Minibinder mutants against 4a-hydroxytetrahydrobiopterin dehydratase

The target was 4a-hydroxytetrahydrobiopterin dehydratase from Nitrobacteraceae, possibly a single domain of it. The site comprised two strands, adjoining loops and parts of the neighbouring helices.

Target sequence: MAFEALFAKDLAKDLDKTPASLDELRTRVFYALQRHPLCRQVEFDIVSTPRTRRTNWTVSLHSVQPGALWTAHEIVADIQEAYELAAAA

Starting 66-residue minibinder: QSSIIVILTKSEYAKFLKEQIKQIEEQQEEYSKENPGLSKKERAKRNTFFKNMKKEYKDELEEVEN

Co-folded model of the target and the binder:
């Protein structure tokens, strides 16, 4: 993740992250994982966190095959760079 | 599974981050058991990946605790 800095620089527009609801985040994470065969069995929870410098949400992954772990984390990180959790309405 | 987990305090978040780091270390160990035939280069790349994942959580943990 840290050495994807070239992508991170292209995503330096993180200040313009798209607000997304819980359901939108869950849906985006779910379908992104479904597209990768090793990640189709992955289960997850959306975790709302206190806001830090980089994010206000993350994902707790479970039922991850060892071979899928880093792929699943990369997928989630890409979504975290594009989307922030909107304030609960 | 579709639940959301709400972490309200920095203390709870620090605990969550520590648990994530521990899980990464356990998953790295388990990965090595399931993939014993990796070349030296492949092992180095995987070790670097897990190190970078832990670094992200460790950096976040430092921010939360400071």
């Amino acid at each position: 993740m840290a050495f994807e800095a070239l992508f991170a620089k292209d995503l330096a527009k993180d200040l313009d992250k798209t607000p997304a609801s819980l359901d939108e985040l869950r849906t985006r994470v779910f379908y992104a994982l479904q597209r990768h065969p090793l990640c189709r069995q992955v289960e997850f929870d959306i975790v709302s966190t206190p806001r830090t410098r980089r994010t206000n949400w993350t994902v707790s992954l479970h039922s991850v095959q060892p071979g899928a772990l880093w792929t699943a984390h990369e997928i989630v990180a890409d979504i975290q760079e594009a989307y922030e959790l909107a304030a609960a309405a | 599974q579709s639940s959301i987990i709400v972490i309200l305090t920095k203390s709870e978040y620090a605990k969550f981050l520590k648990e994530q780091i521990k899980q990464i270390e356990e998953q790295q160990e388990e990965y090595s058991k399931e993939n014993p035939g990796l070349s030296k280069k492949e092992r180095a790349k995987r070790n670097t990946f897990f190190k970078n994942m832990k670094k992200e959580y460790k950096d976040e943990l430092e921010e939360v605790e400071n």

All structures and binding effects here were computed, and would need confirming by experiment. Each mutant was compared with the parent sequence, the best design up to that point. Residues belong to the binder unless marked as the target's.

Mutant 1. Tyr13Trp changed the first helix, and Phe49Tyr and Glu63Gln the second. The starting design had no reliable docking position, so the old contacts were unknown. The predicted interface bound about the same, and the parent sequence stayed. The mutant also failed to dock convincingly.

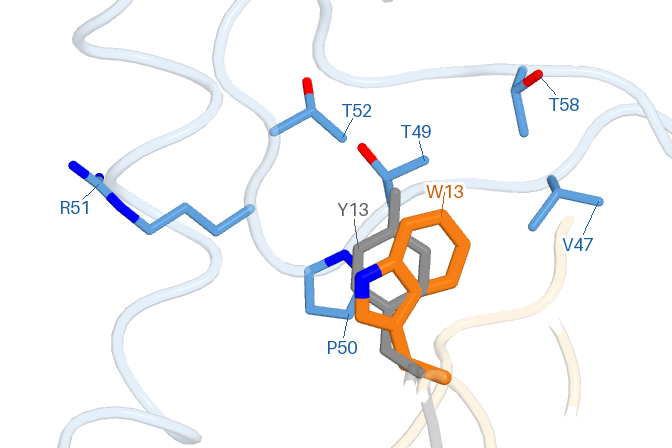
Tyr13Trp with target Thr49, Pro50 and Thr52, showing the old side chain in gray, the new in orange and target residues in blue. Only one of the repeated predictions is pictured each time, with dashes for its possible hydrogen bonds; the discussion ignores those that don't recur across predictions.

Mutant 2. Ser3Gly in the binder's strand and Phe49Gln replaced residues that likewise had no assignable contacts. Predicted affinity came out ahead, and both mutations were kept. The binder now docked, with Gln49 against target Trp70 and Gly3 grazing target Arg26. Removing a side chain may have let the strand approach, though either mutation could have been responsible.

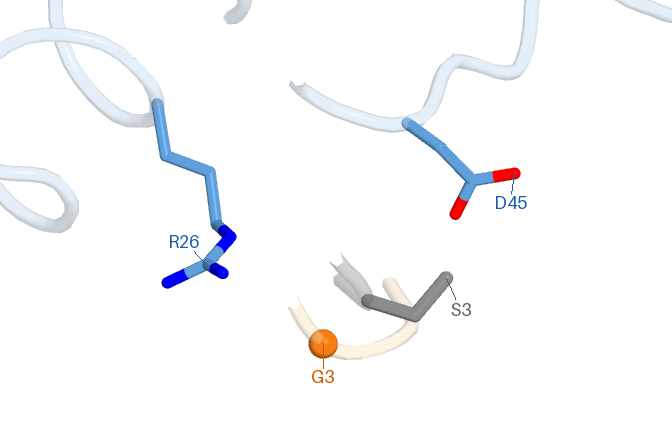
Ser3Gly with target Arg26 and Asp45.

Mutant 3. Phe50Tyr and Asn52Gln lay in the second helix, where Phe50 rested on target Trp70 and Asn52 had no stable partner. With both installed, the design was predicted to be a superior binder and became the parent sequence. Tyr50 hydrogen-bonded to the backbone of target Pro66, Gln52 reached target Trp70, and Arg46 moved from that ring to bond with the backbone of target Gly67. The added hydroxyl plausibly helped anchor the helix.

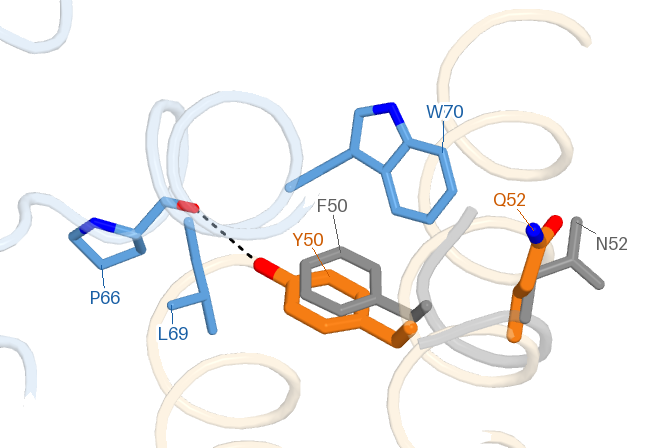
Phe50Tyr and Asn52Gln with target Pro66, Leu69 and Trp70.

Mutant 4. Val6Ile and Ile7Leu altered the strand. Val6 had grazed target Ser48, while Ile7 paired with that residue's backbone and touched target Val47 and Pro50. The modelled interface bound better, and both were carried forward. Ile6 packed against target Ser48; Leu7 kept the pairing and lay on target Val47 and Thr49. The pair probably fitted the target's strand more closely.

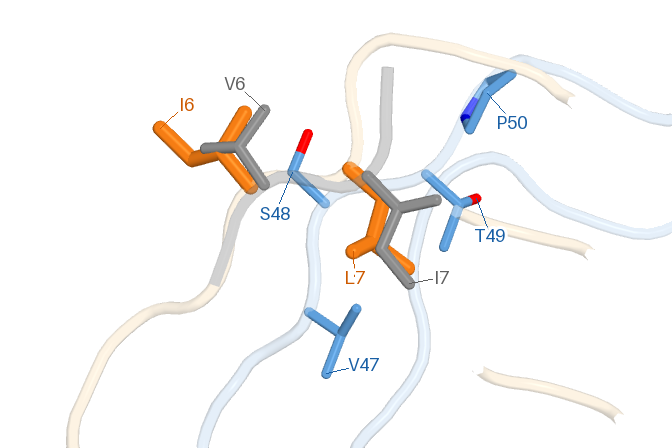
Val6Ile and Ile7Leu with target Val47, Ser48, Thr49 and Pro50.

Mutant 5. Ile4Ser replaced a side chain lying on target Leu22 and Arg26, and Glu34Gln one that brushed target Pro66. Computed affinity fell far behind the parent sequence. Gln34 packed on target Pro66, but the strand slipped along its partner, Ser4 replacing Gly3 in pairing with target Ile46. Losing a hydrophobic anchor may have allowed the slip.

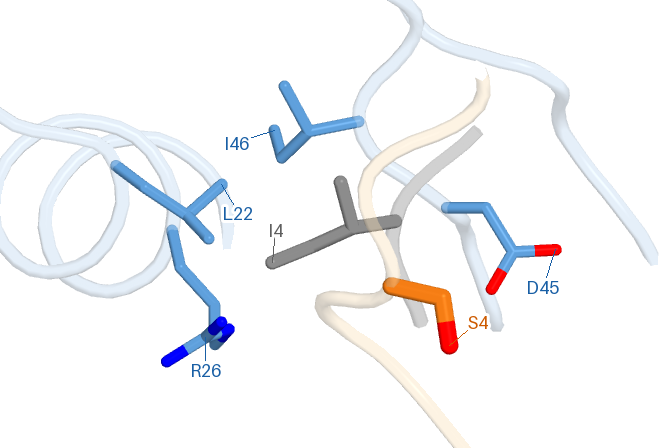
Ile4Ser with target Leu22, Arg26 and Ile46.

Mutant 6. Ile24Val and Gln27Tyr sat in the first helix. Ile24 had skimmed target Leu69; Gln27 packed there and hydrogen-bonded to the backbone of target Val64. The prediction was a roughly equivalent binder, and neither mutation was kept. Val24 still skimmed, while Tyr27 preserved the bond and covered target Val64, Pro66 and Leu69. Tyr57 left target His73, perhaps cancelling any gain.

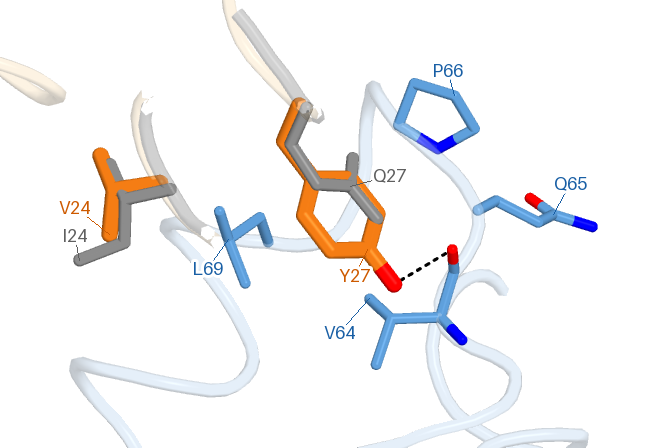
Ile24Val and Gln27Tyr with target Val64, Pro66 and Leu69.

Mutant 7. Gly3Ser, Ile4Val and Ile6Lys all changed the strand. Gly3 had made backbone hydrogen bonds to target Asp45 and Ile46, Ile4 touched target Leu22 and Arg26, and Ile6 touched target Ser48. The predicted interface bound far worse. Ser3 and Val4 had no lasting contacts, and Lys6 and Leu8 paired with target Ser48, suggesting a displaced strand. No single mutation could be blamed.

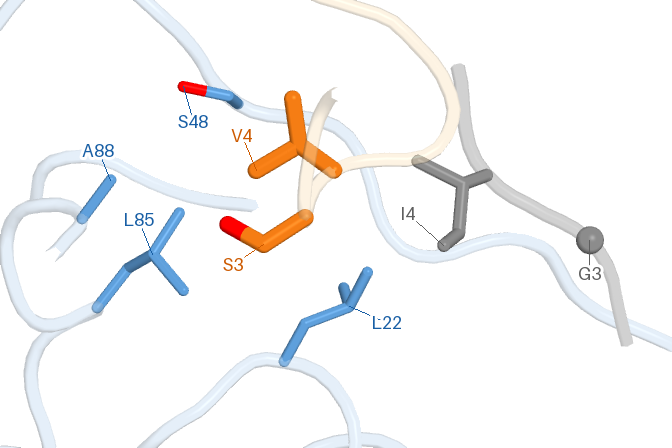
Gly3Ser and Ile4Val with target Leu22 and Ser48, the old binder overlaid on the new pose.

Mutant 8. Leu7Ile changed the residue lying on target Val47 and Thr49, and Tyr57Thr removed a ring from target His73. Predicted affinity came out behind. Thr57 lost contact, and Ile7 only grazed target Ser48 as the strand slipped. Isoleucine had paired normally here earlier, so its shape alone did not explain the slip.

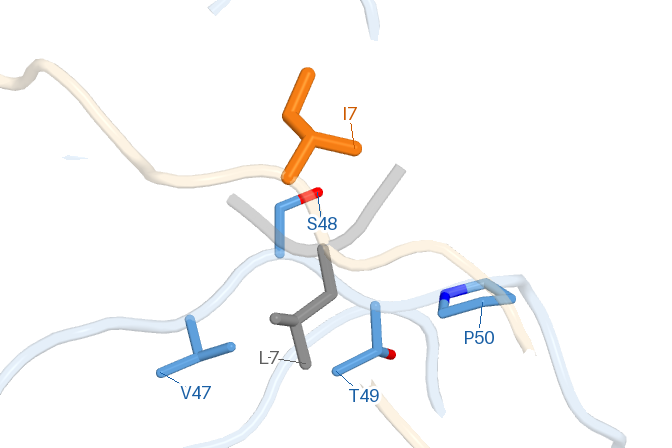
Leu7Ile with target Val47, Ser48 and Thr49.

Mutant 9. Ile5Arg and Val64Phe were combined. Ile5 had packed on target Asp45 and Val47 and paired with target Ile46 and Ser48; Val64 brushed target Thr52. The design was modelled as a far inferior binder. Arg5 kept the backbone bonds but lost the packing, Phe64 found no partner, and Glu60 and Glu63 came away from target Thr52. Backbone pairing alone was apparently insufficient.

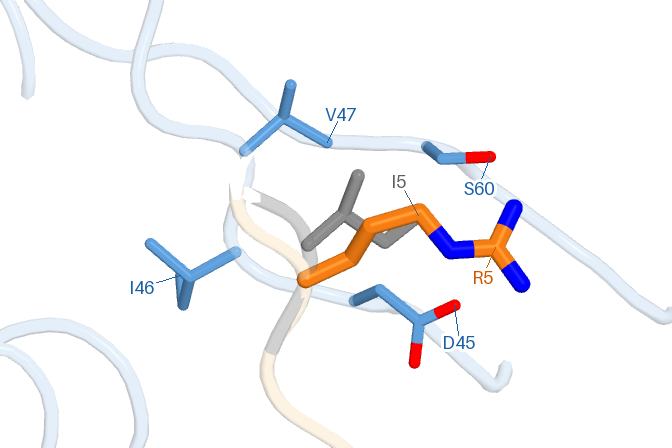
Ile5Arg with target Asp45, Ile46 and Val47.

Mutant 10. Ile6Met and Glu30Asp replaced residues resting on target Ser48 and Pro66, respectively. The computed interface bound far worse. The shorter Asp30 lost contact, while Met6 moved onto target Val47 and Gly3 lost its bonds. Methionine lacks the beta-branching that favors strands, which may have loosened the alignment.

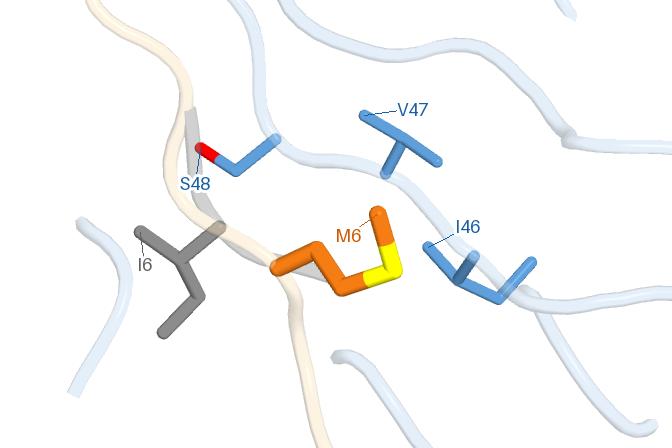
Ile6Met with target Ile46, Val47 and Ser48.

Mutant 11. Leu7Glu and Phe16Met altered neighbouring contacts: both old residues touched target Val47, with Leu7 also on target Thr49 and Phe16 on target Thr58 and Ser60. Expected affinity came out far behind. Glu7 touched only target Ser48, Met16 only target Thr58, and the strand slipped again. A carboxylate and a flexible chain were probably poor cover for this valine.

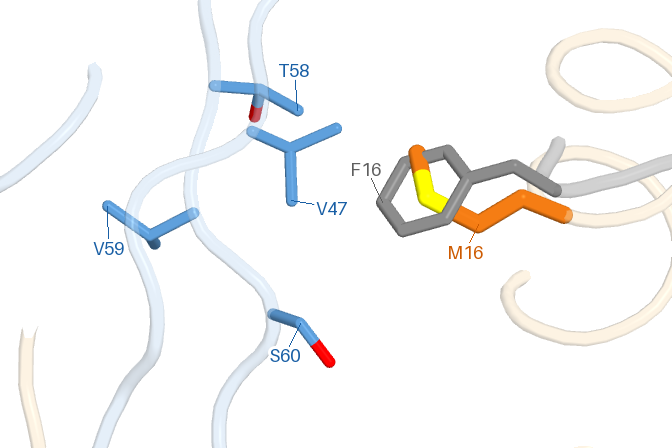
Leu7Glu and Phe16Met were made together, with Phe16Met shown beside target Val47, Thr58 and Ser60.

Mutant 12. Leu7Trp, Leu8Val and Glu60Gln were combined. Leu7 had lain on target Val47 and Thr49, Leu8 grazed target Pro50, and Glu60 hydrogen-bonded to target Thr52. A far inferior binder was predicted. Trp7 shifted onto target Ser48, Val8 brushed the target's strand, and Gln60 merely skimmed target Arg53. The indole may have been too bulky for leucine's place.

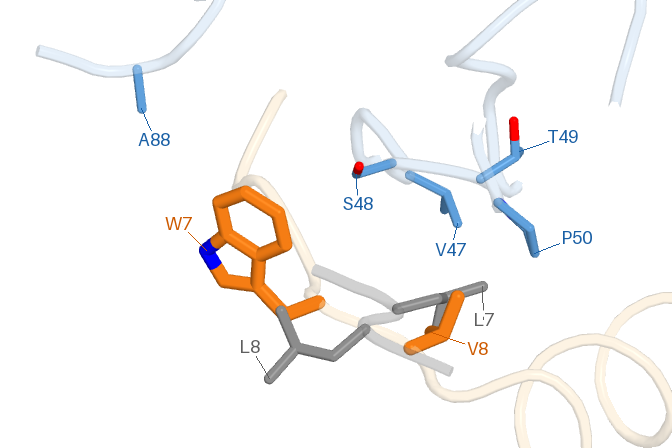
Leu7Trp and Leu8Val with target Val47, Ser48 and Pro50.

Mutant 13. Tyr13Trp enlarged a ring lying on target Thr49 and Pro50, and Gln52Asn shortened a side chain on target Trp70. The modelled interface bound far worse. Trp13 added contacts with target Thr52 and Thr58, but Asn52 lost its partner and Ser2 and Gly3 lost contacts. The larger ring may have nudged the binder out of position.

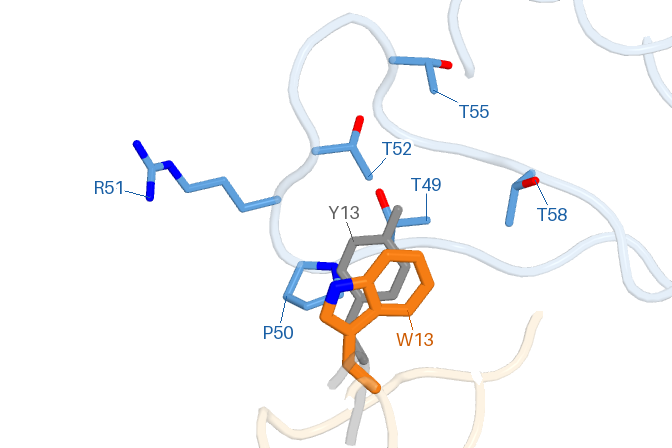
Tyr13Trp with target Thr49, Pro50, Thr52 and Thr58.

Mutant 14. Gln23Asn shortened a residue bonded to the backbone of target Leu61. Glu63Lys reversed the charge of one that touched target Thr52 and Arg53 and bonded to the arginine's backbone. Predicted affinity fell far behind. Both bonds disappeared, probably because Asn23 was too short and Lys63 was unsuited to an arginine-rich loop.

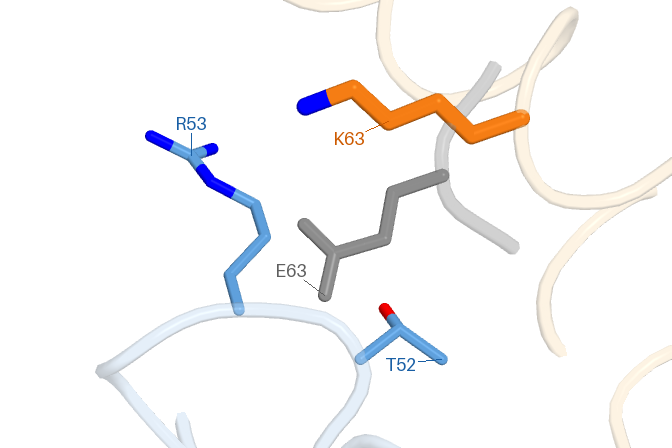
Glu63Lys with target Thr52 and Arg53.

Mutant 15. Lys10Glu changed a residue brushing target Pro50, and Glu63Ser shortened the one holding target Thr52 and Arg53. The design was computed to be a far inferior binder. Glu10 formed a salt bridge with target Arg51, and Ser63 hydrogen-bonded to it too. These gains apparently did not offset the lost loop contacts and the broken bond between Glu56 and target His73.

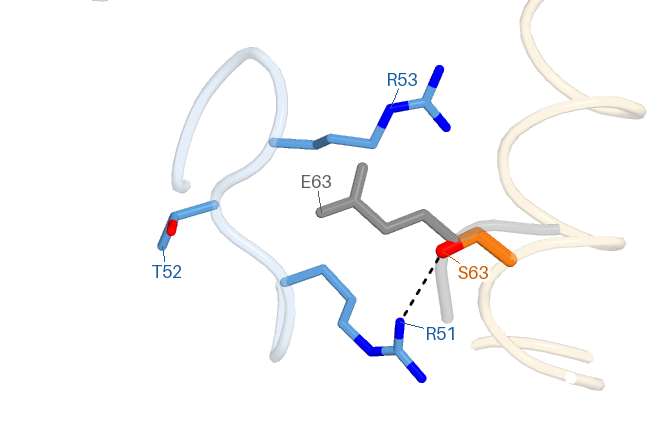
Glu63Ser with target Arg51, Thr52 and Arg53.

Mutant 16. Ile24Val, Glu34Gln and Asn66Ser were peripheral: Ile24 grazed target Leu69, Glu34 grazed target Pro66, and Asn66 had no stable partner. The predicted interface bound better, and all three entered the parent sequence. Their contacts were essentially unchanged and did not explain the gain.

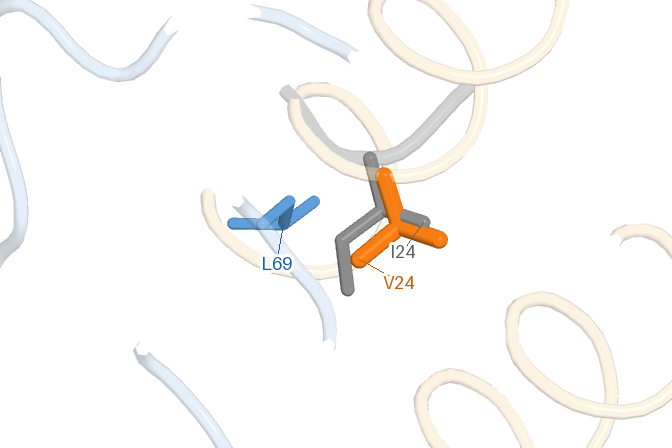
Ile24Val with target Leu69.

Mutant 17. Gly3Leu added a side chain where the backbone bonded to target Asp45 and Ile46, and Glu60Lys replaced a hydrogen-bond partner of target Thr52. Modelled affinity came out far behind. Leu3 lay on target Arg26 without those bonds, the strand slipped, and Lys60 lost contact. As with serine, a side chain at position 3 seemed to obstruct pairing.

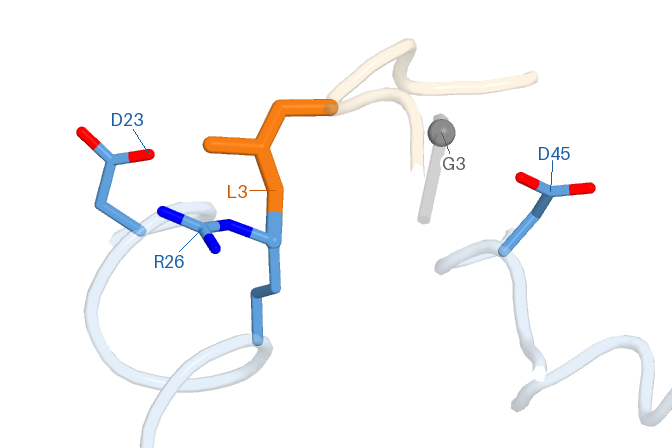
Gly3Leu with target Arg26 and Asp45.

Mutant 18. Ile4Phe and Gln52Val replaced residues on target Leu22 and Trp70, respectively. The prediction was a roughly equivalent binder, so the parent sequence stayed. Phe4 touched target Leu22, Ile46 and Ser48, and Val52 still met target Trp70. Both positions seemed tolerant of these hydrophobic replacements, although Tyr50 lost its bond to target Pro66.

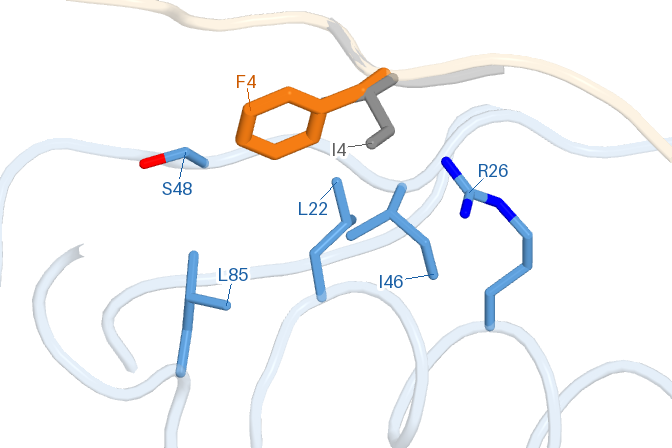
Ile4Phe with target Leu22, Ile46 and Ser48.

The best design was mutant 16, which docked confidently and was predicted to bind far better than the start. It carried Ser3Gly, Val6Ile, Ile7Leu, Ile24Val, Glu34Gln, Phe49Gln, Phe50Tyr, Asn52Gln and Asn66Ser.

Final sequence: QSGIIILLTKSEYAKFLKEQIKQVEEQQEEYSKQNPGLSKKERAKRNTQYKQMKKEYKDELEEVES

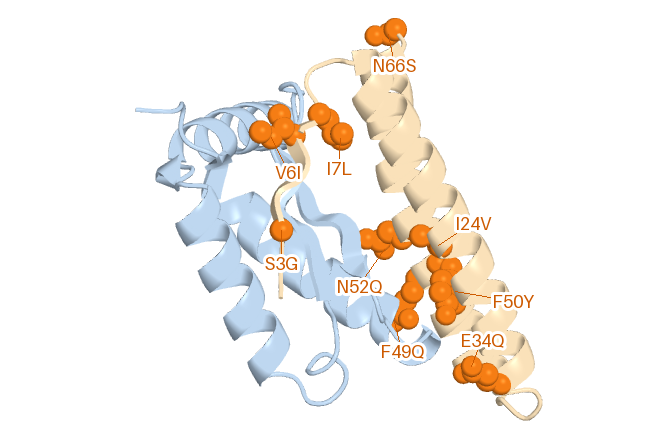
The final complex, with the target pale blue, the binder pale orange and side chains differing from the start as orange spheres.

Because mutations always came in groups, individual preferences remained inferences. The predictions favored a binder strand paired with target Asp45 through Ser48, with glycine at position 3, a sizeable hydrophobic residue at 4 against target Leu22, isoleucines at 5 and 6, and leucine at 7. Phe16 helped cover target Val47, and Tyr13 lay on target Thr49 and Pro50.

Along the helices, they favored side chains able to hydrogen-bond to exposed target backbone, at positions 23, 27, 46 and 50. Gln49, Gln52 and Met53 packed around target Trp70, Tyr57 met target His73, and glutamates at 60 and 63 held the target's Thr52–Arg53 loop.

The predictions disfavored mutants with a side chain at 3, a small residue at 4, charges at 5 through 7, tryptophan at 7 or 13, shortened residues at 23 or 30, or lysine at 60 or 63. New contacts generally failed to compensate when the strand slipped or the hold on that loop weakened.